Antibody Fv design against a Bradyrhizobium transposase InsH N-terminal domain-containing protein

Target sequence: MVRQGLCHEPLLQAISDFLDDQKDIIDQVRGDLTRGLKKAETGRSGLTPQQVLRSLVLMRVKNWNYRELRERIADGCTLRQFTDFYCLPVSRHDAFHRGFNRLTPERLKEINDLVVRAAVELGLEDG

Starting Fv, numbered sequentially along each chain: VH: EVQLVESGGGLIQPGGSLRLSCAASGLTYYNPPMSWVRQAPGKGLEWVSVIELFFKIEYADSVKGRFTISRDNSKNTLYLQMNSLRAEDTAVYYCARDDGESYSWGQGTLVTVSS VL: DIQMTQSPSSLSASVGDRVTITCQASQDVDDYLNWYQQKPGKAPKLLIYDATNLQTGVPSRFSGSGSGTDFTFTISSLQPEDIATYYCQQLYDTPYTFGQGTRLEIK

Predicted starting complex, target first:
């Protein structure tokens, strides 16, 4: 009980634990983000695969728009940890747009299905 | 460059229904937020509705309960179903797409609600 | 709802003049503000996004500044083709309201 006081809420924690074990999904996200790009173009100015994946999950869980997503991550230590920003500057909303725009429809469906399944397993019905 | 083309406008009597379409060009791996914005003759722009990623939807209070925004990703098309139309709904209806660093507009389609 | 108030509502200026249009939000919208140009009979066109960023392909005589509640749009040297109505829009929170517009004419 007390161990969860400053941790992620149960749904986000369950998803975070799952994503920590899932090499394949993060590699697939990386592939989407780098498709057709030169090595230099995939560099330091964009969101990382972990940031993209976890921010998209967060957006889906919370049903936020891009502004809400950015502001809530920027304002909260817990959400910075969840989205892999930690102490780094939180990107502007257009960087989230660019990152999410690289993902394929199949990837978006997989991420949505992951969130829905986790919610069902915790007894939080999708609907 | 993204091109947006609206269609489905016309003349309708009060209480009638009409469905607007907005066809988008280009690849649609991800569908960014899309909106409807209207402009009554000789007036300013008024935001009507938005559909976000994962189908999050918002409406202006003036149209809530009467208008329904939807998106068919397989056809790359945004829709606005307008029911219980009123004279104050008379306007040019634009669709818009928010790509973060750009905000593309269609040419608009005229809806006239008149007895 | 966030009210957006533009000033002036209309403006007449000579070619080469510096033109300034202001937009005031009723509450803090950070930098989530766009500026659009609309020529008669045409759809709006994005000029400035996120308060200060010039959209690709827009002439450099256009600029935007401000954050929070007070925003300024500037045309550094007015050209004849700049005749239009200009709108601001906040994208901070729904409804994503527009200013009432500023009609710009050439003397």
């Amino acid at each position: 009980m007390v161990r969860q006081g400053l941790c992620h809420e149960p749904l986000l924690q369950a998803i975070s634990d799952f994503l920590d074990d899932q090499k394949d999904i993060i590699d697939q996200v990386r592939g989407d983000l780098t498709r057709g790009l030169k090595k230099a173009e995939t560099g330091r100015s964009g969101l990382t695969p972990q940031q993209v994946l976890r921010s998209l999950v967060l957006m889906r869980v919370k049903n936020w728009n891009y502004r809400e997503l950015r502001e809530r991550i920027a304002d909260g230590c817990t959400l910075r940890q969840f989205t892999d920003f930690y102490c780094l500057p939180v990107s502007r909303h257009d960087a989230f747009h660019r990152g999410f725009n690289r993902l394929t429809p199949e990837r978006l469906k997989e991420i949505n299905d992951l969130v829905v399944r986790a919610a069902v397993e915790l007894g939080l019905e999708d609907g | 460059e993204v091109q947006l083309v609206e269609s489905g406008g016309g003349l309708i009597q009060p209480g009638g229904s009409l469905r607007l379409s907005c066809a988008a060009s280009g690849l649609t791996y991800y569908n960014p937020p899309m909106s409807w914005v209207r402009q009554a003759p000789g007036k300013g722009l008024e935001w009507v509705s938005v559909i976000e990623l994962f189908f999050k939807i918002e409406y202006a209070d003036s149209v809530k309960g009467r208008f329904t925004i939807s998106r068919d990703n397989s056809k790359n098309t945004l829709y606005l179903q307008m029911n219980s139309l009123r004279a104050e709904d008379t306007a040019v209806y634009y669709c818009a797409r928010d790509d973060g660093e750009s905000y593309s507009w269609g040419q608009g389609t005229l809806v006239t609600v008149s007895s | 709802d966030i009210q957006m108030t533009q000033s002036p509502s209309s403006l007449s200026a000579s070619v080469g003049d510096r033109v300034t249009i202001t937009c005031q939000a009723s509450q803090d919208v950070d930098d989530y503000l766009n500026w659009y140009q609309q020529k008669p009979g045409k759809a709006p066109k994005l000029l400035i996004y996120d308060a200060t960023n010039l959209q690709t392909g827009v002439p450099s005589r256009f600029s935007g500044s401000g954050s929070g509640t007070d925003f300024t749009f500037t045309i550094s040297s007015l050209q004849p083709e700049d005749i239009a109505t200009y709108y601001c829009q906040q994208l901070y929170d729904t409804p994503y309201t527009f200013g009432q517009g500023t009609r710009l004419e050439i003397k």

All structures and binding outcomes here are model predictions, and experiments might show otherwise.

1. Against the target, the heavy-chain Phe54Gly + light-chain Tyr32Asp variant was predicted to perform far worse than the working design, at this stage the starting Fv. Phe54, in CDR-H2, had rested against target Leu56 and Arg60, and Tyr32, in CDR-L1, against target Arg67 and His93. The variant could not be placed reliably on the target. Removing both rings probably cost too much packing, though neither mutation was tested alone.

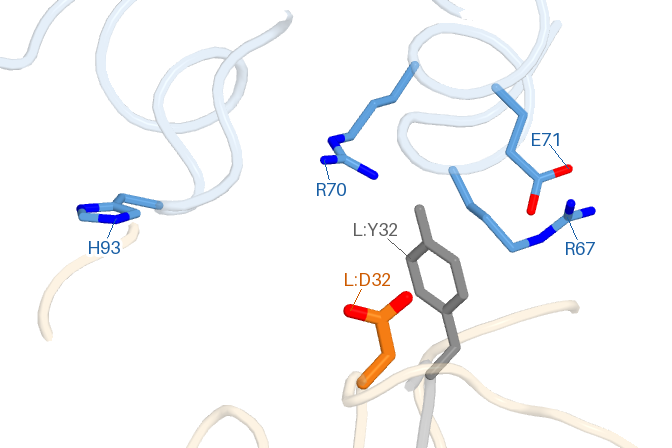
Light-chain Tyr32Asp with target Arg67, Arg70, Glu71 and His93, showing the old side chain in gray, the new one in orange and target residues in blue. Each close-up shows one of several predicted models, with close polar atoms joined by dashes; the text follows the consensus of the predictions, so the two can differ.

2. With heavy-chain Pro33Lys + light-chain Asp93Pro, the Fv was predicted to bind less tightly, and its position on the target became uncertain. Pro33, in CDR-H1, had sat against target Tyr66 and His97, while Asp93, in CDR-L3, had no consistent contact. A long, charged lysine may fit poorly against those rings, but the new proline could also have distorted CDR-L3. Both mutations were dropped.

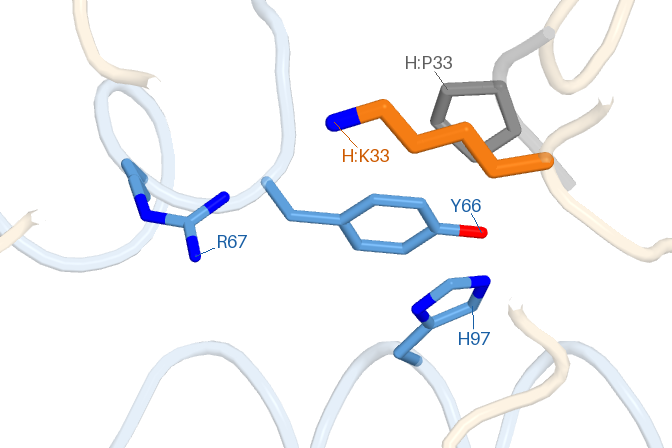
Heavy-chain Pro33Lys with target Tyr66, Arg67 and His97.

3. Against the working design, heavy-chain Lys56Arg was predicted to leave binding about unchanged. In CDR-H2, arginine preserved the lysine's hydrogen bond to the backbone of target Asn63. It gave up packing on that residue and a salt bridge with target Glu68, lying against target Trp64 and Asn65 instead. The exchange looked roughly even, and the working design kept lysine.

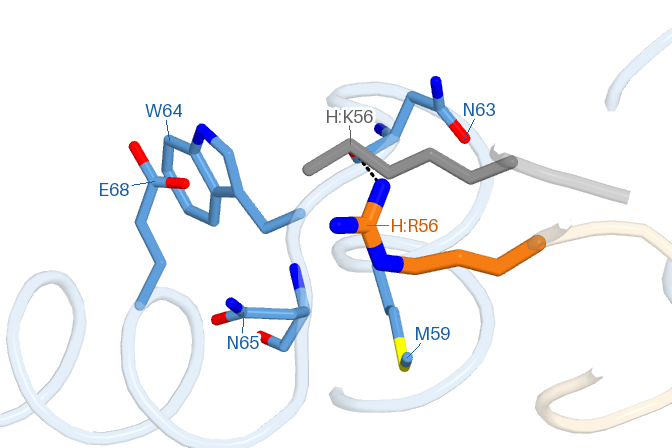
Heavy-chain Lys56Arg with target Met59, Asn63, Trp64, Asn65 and Glu68.

4. For heavy-chain Glu52Gln, predicted binding stayed about level. The glutamate, in CDR-H2, had touched target Asn65. The neutral amide kept that contact, reached target Tyr66 and hydrogen-bonded to its backbone. Elsewhere, heavy-chain Lys56 lost its salt bridge and light-chain Tyr92 its hydrogen bond to target Glu71, which may have offset the gain. The mutation was not carried forward.

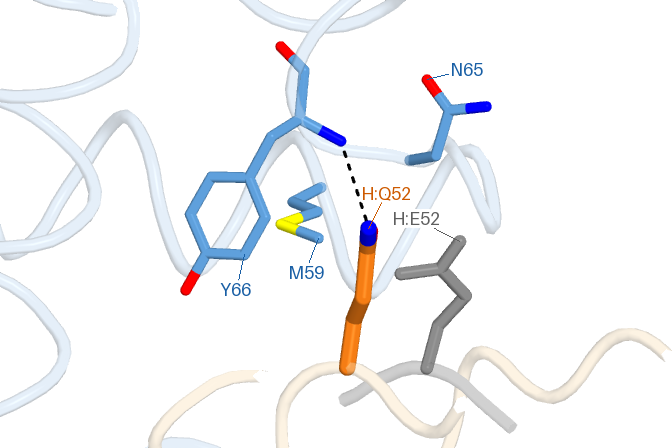
Heavy-chain Glu52Gln with target Met59, Asn65 and Tyr66.

5. The heavy-chain Lys56Arg + Glu101Asp variant was predicted to outperform the working design, and replaced it. Arg56 held the backbone hydrogen bond and lay along target Asn63, Trp64 and Asn65, without the salt bridge to target Glu68. In CDR-H3, the shorter Asp101 lost the glutamate's packing and its salt bridge with target Arg98, yet remained near the like-charged target Asp94. Since Lys56Arg alone had been neutral, the gain probably came from Glu101Asp or the combination, but the contacts did not explain it.

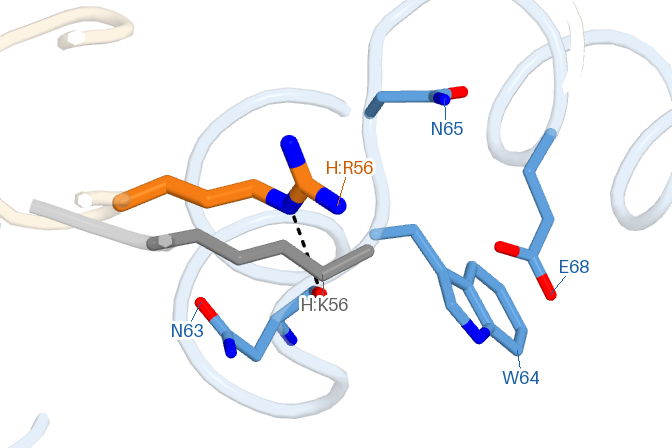
Heavy-chain Lys56Arg with target Asn63, Trp64, Asn65 and Glu68.

6. With light-chain Tyr32Phe + Asp50Ser, the modelled Fv appeared to bind far less tightly, and the pair was discarded. Phe32 still packed against target Arg67 and His93. In CDR-L2, Asp50 had formed a salt bridge with target Arg92 and both touched and hydrogen-bonded to target His93, whereas the small, neutral serine only grazed them. Heavy-chain contacts with target Met59, Asn65 and Tyr66 also fell away. Losing the carboxylate seemed the likelier cause, although a role for the tyrosine hydroxyl could not be excluded.

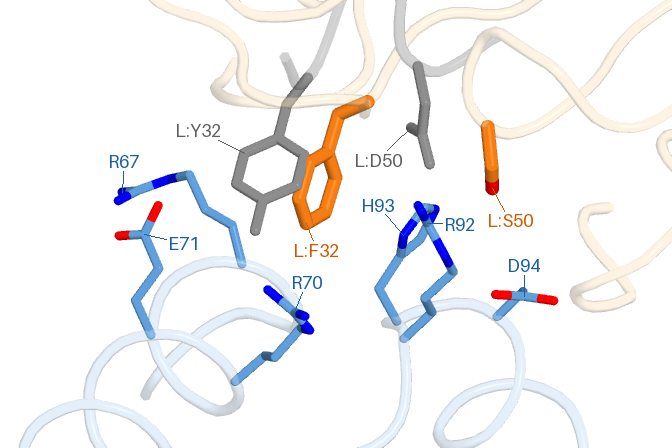
Light-chain Tyr32Phe + Asp50Ser with target Arg67, Arg70, Glu71, Arg92, His93 and Asp94.

7. Heavy-chain Glu52Thr was predicted to make a much poorer binder than the working design, and was not kept. Glutamate had contacted target Asn65, but with threonine no dependable binding arrangement emerged. Glutamine had been tolerated, so charge was unlikely to be the issue. Threonine is shorter and branches next to the backbone, suggesting that this site needed reach or an unbranched stem.

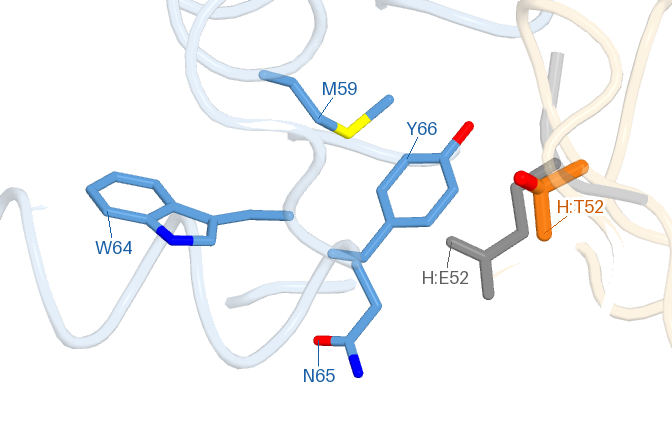
Heavy-chain Glu52Thr with target Met59, Trp64, Asn65 and Tyr66.

8. For light-chain Leu91Gly, predicted binding fell sharply, leaving the working design as it was. Leu91, in CDR-L3, had lain against target Arg67, whose long side chain offers a surface for nonpolar packing. With glycine, the model could not settle on a complex. Deleting the side chain may have opened a gap and loosened the loop.

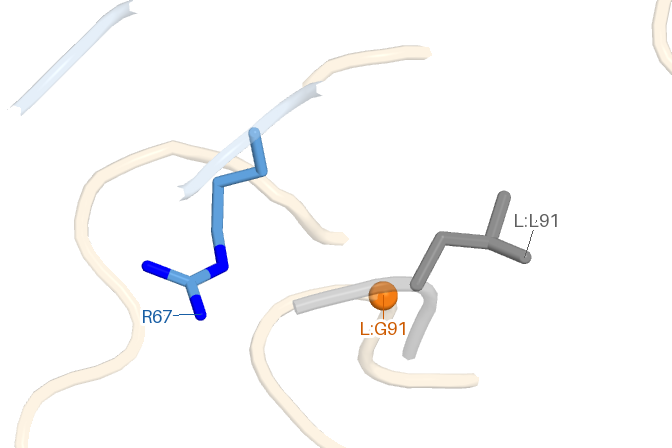
Light-chain Leu91Gly with target Arg67.

9. Against the target, the heavy-chain Asp98Thr + light-chain Leu91Tyr variant did worse than the working design in the prediction. Asp98, in CDR-H3, had made a salt bridge with target Arg67 and a backbone hydrogen bond to target His97; threonine made no lasting contact. Tyr91 traded the leucine's packing on target Arg67 for a hydrogen bond to target His93. Light-chain Tyr92 and Asp93 engaged that arginine instead, apparently without making up for the losses, which included heavy-chain contacts with target Asn65 and Tyr66. Either mutation could have been responsible, and neither was kept.

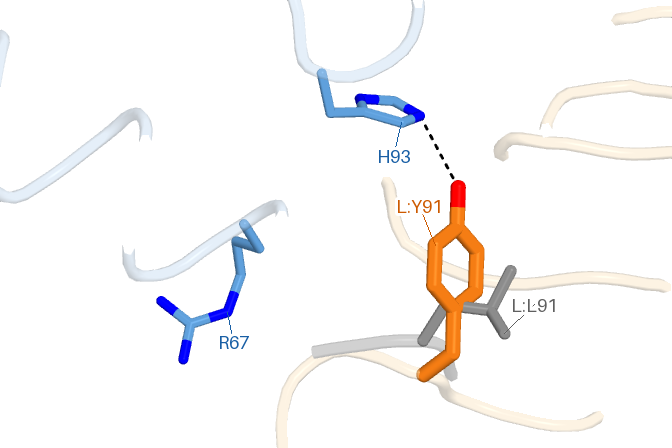
Light-chain Leu91Tyr with target Arg67 and His93.

10. With heavy-chain Asp98Arg + light-chain Tyr32Glu, the Fv was expected to bind far less tightly, and no reliable complex was obtained. Both original residues had contacted target Arg67. One mutation replaced its acidic partner with a potentially repelling positive charge, and the other removed the ring lying against it and target His93. Their effects could not be separated, and the working design stood.

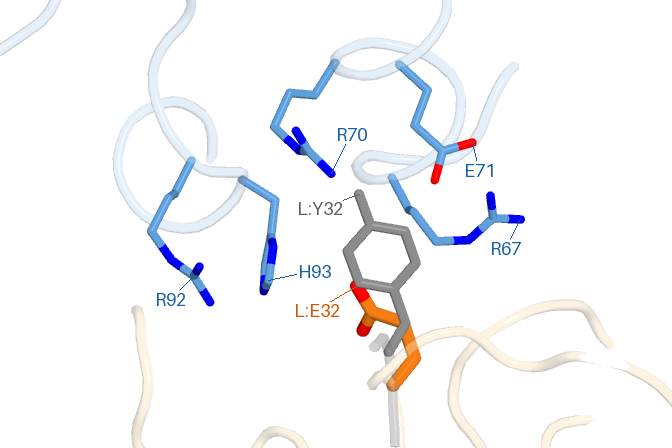
Light-chain Tyr32Glu with target Arg67, Arg70, Glu71, Arg92 and His93.

11. Heavy-chain Phe55Asp was predicted to yield a better binder, and became part of the working design. Phe55, in CDR-H2, had covered target Met59 and Arg60, whereas aspartate made no persistent contact. Its neighbor, heavy-chain Phe54, left target Leu108 and returned to target Leu56 and Arg60. The adjacent rings may have been competing for one patch, so that a small polar residue at 55 let Phe54 seat better.

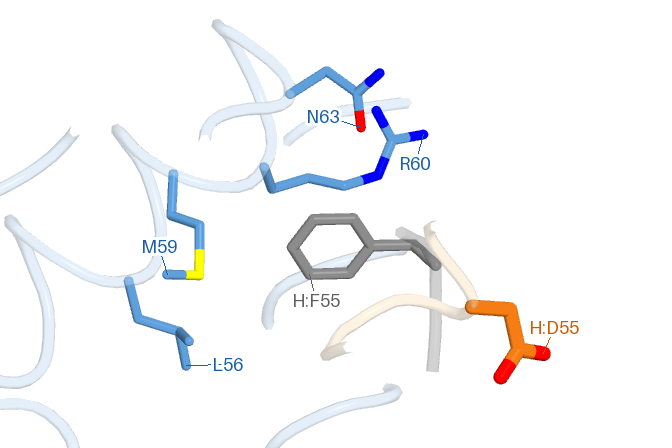
Heavy-chain Phe55Asp with target Leu56, Met59, Arg60 and Asn63.

12. For heavy-chain Arg56Gln + Asp99Asn, computed binding dropped steeply, and the variant, which had no well-defined position on the target, was set aside. Arg56 had packed against target Asn63 and hydrogen-bonded to its backbone, while Asp99, in CDR-H3, had only brushed target His97 and Asn101. Lysine and arginine had both served at 56, so losing a long, basic side chain near target Glu68 was a plausible cause, though Asp99Asn may have contributed.

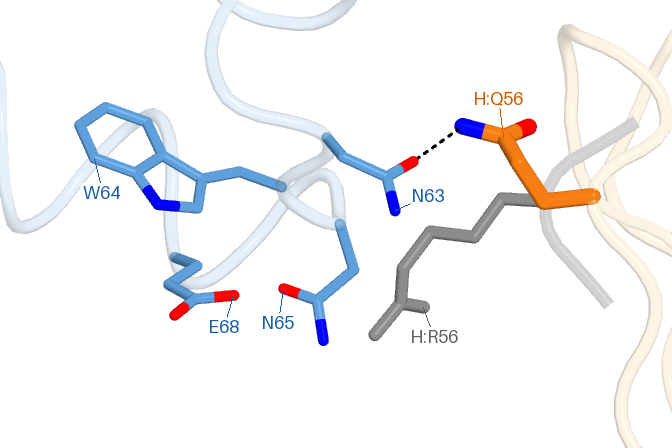
Heavy-chain Arg56Gln with target Asn63, Trp64, Asn65 and Glu68.

13. The heavy-chain Glu52Gln variant was predicted to perform better than the current working design, and the mutation was adopted. Glutamate had by now only skimmed target Asn65, whereas glutamine packed against it. Heavy-chain Phe54 added target Met59, and light-chain Tyr92 gained a backbone hydrogen bond to target Arg67, although heavy-chain Asp98 lost its salt bridge to that residue. The same mutation had been neutral in variant 4, so its value apparently depended on the changes accepted since, perhaps because a neutral amide better suited the altered CDR-H2.

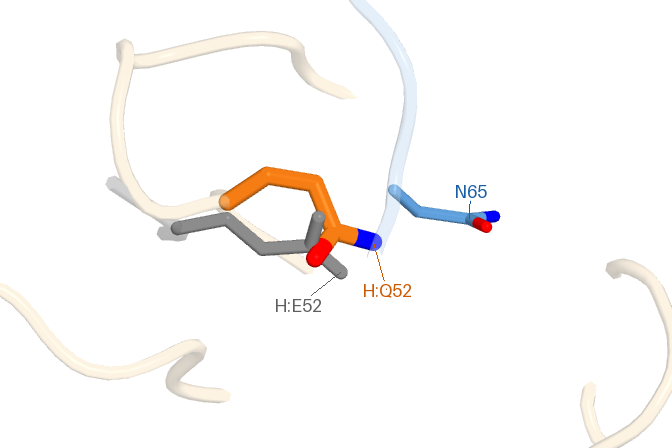
Heavy-chain Glu52Gln with target Asn65.

14. With heavy-chain Phe54Pro, the Fv was predicted to bind far less tightly and could not be positioned with confidence. Phe54 had spanned target Leu56, Met59 and Arg60. Proline offers much less nonpolar surface and restricts the backbone, so it probably uncovered this patch and may have bent CDR-H2. The working design retained phenylalanine.

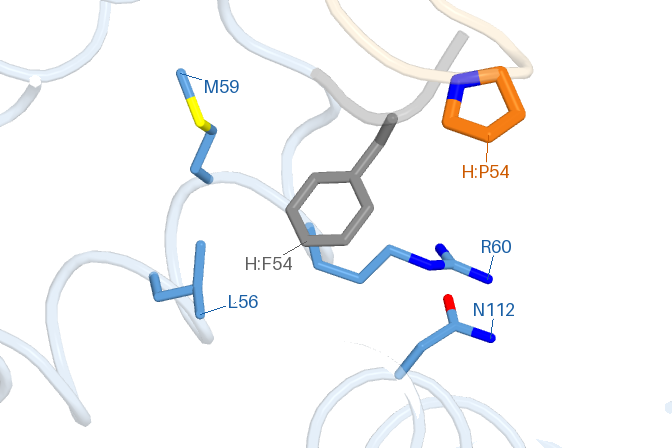
Heavy-chain Phe54Pro, laid onto the earlier design's pose, with target Leu56, Met59, Arg60 and Asn112.

The best design was that of variant 13, carrying heavy-chain Glu52Gln + Phe55Asp + Lys56Arg + Glu101Asp and the original light chain. It was predicted to bind far better than the starting Fv, with a confidently modelled interface.

Final sequence: VH: EVQLVESGGGLIQPGGSLRLSCAASGLTYYNPPMSWVRQAPGKGLEWVSVIQLFDRIEYADSVKGRFTISRDNSKNTLYLQMNSLRAEDTAVYYCARDDGDSYSWGQGTLVTVSS VL: DIQMTQSPSSLSASVGDRVTITCQASQDVDDYLNWYQQKPGKAPKLLIYDATNLQTGVPSRFSGSGSGTDFTFTISSLQPEDIATYYCQQLYDTPYTFGQGTRLEIK

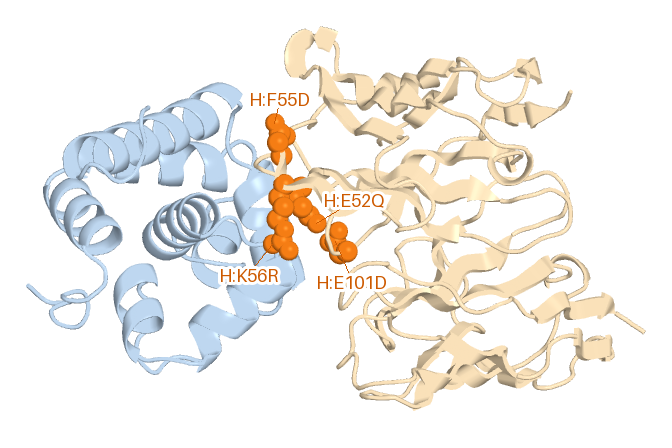
The whole final complex, with the target in pale blue, the Fv in pale orange and side chains that differ from the start as orange spheres.

On the heavy chain, the predictions favored nonpolar cover for the helical patch of target Leu56, Met59 and Arg60, supplied by Phe54 with Leu53 beside it, and aspartate over a second ring at 55. Along the adjoining target loop, they favored glutamine at 52 against target Asn65 and a long, basic residue at 56, where the final arginine bonded to the backbone of target Asn63 and paired with target Glu68. Compact Pro33 met target Tyr66 and His97. In the final CDR-H3, Asp99 hydrogen-bonded to target Asn101, and Asp101 formed a salt bridge with target Arg98.

On the light chain, the predictions favored keeping Tyr32, Leu91 and Tyr92 around target Arg67, and Asp50 as a hydrogen-bond partner for target His93. The evidence for Tyr32 and Asp50, as for heavy-chain Pro33, Arg56 and Asp98, came partly or wholly from paired mutations and was therefore less certain.

The clearest changes to avoid, each predicted to be very costly alone, were threonine at heavy-chain 52, proline at heavy-chain 54 and glycine at light-chain 91. More tentatively, the predictions argued against replacing either aromatic anchor, heavy-chain Phe54 or light-chain Tyr32, with a small or acidic residue, and against placing a positive charge opposite target Arg67.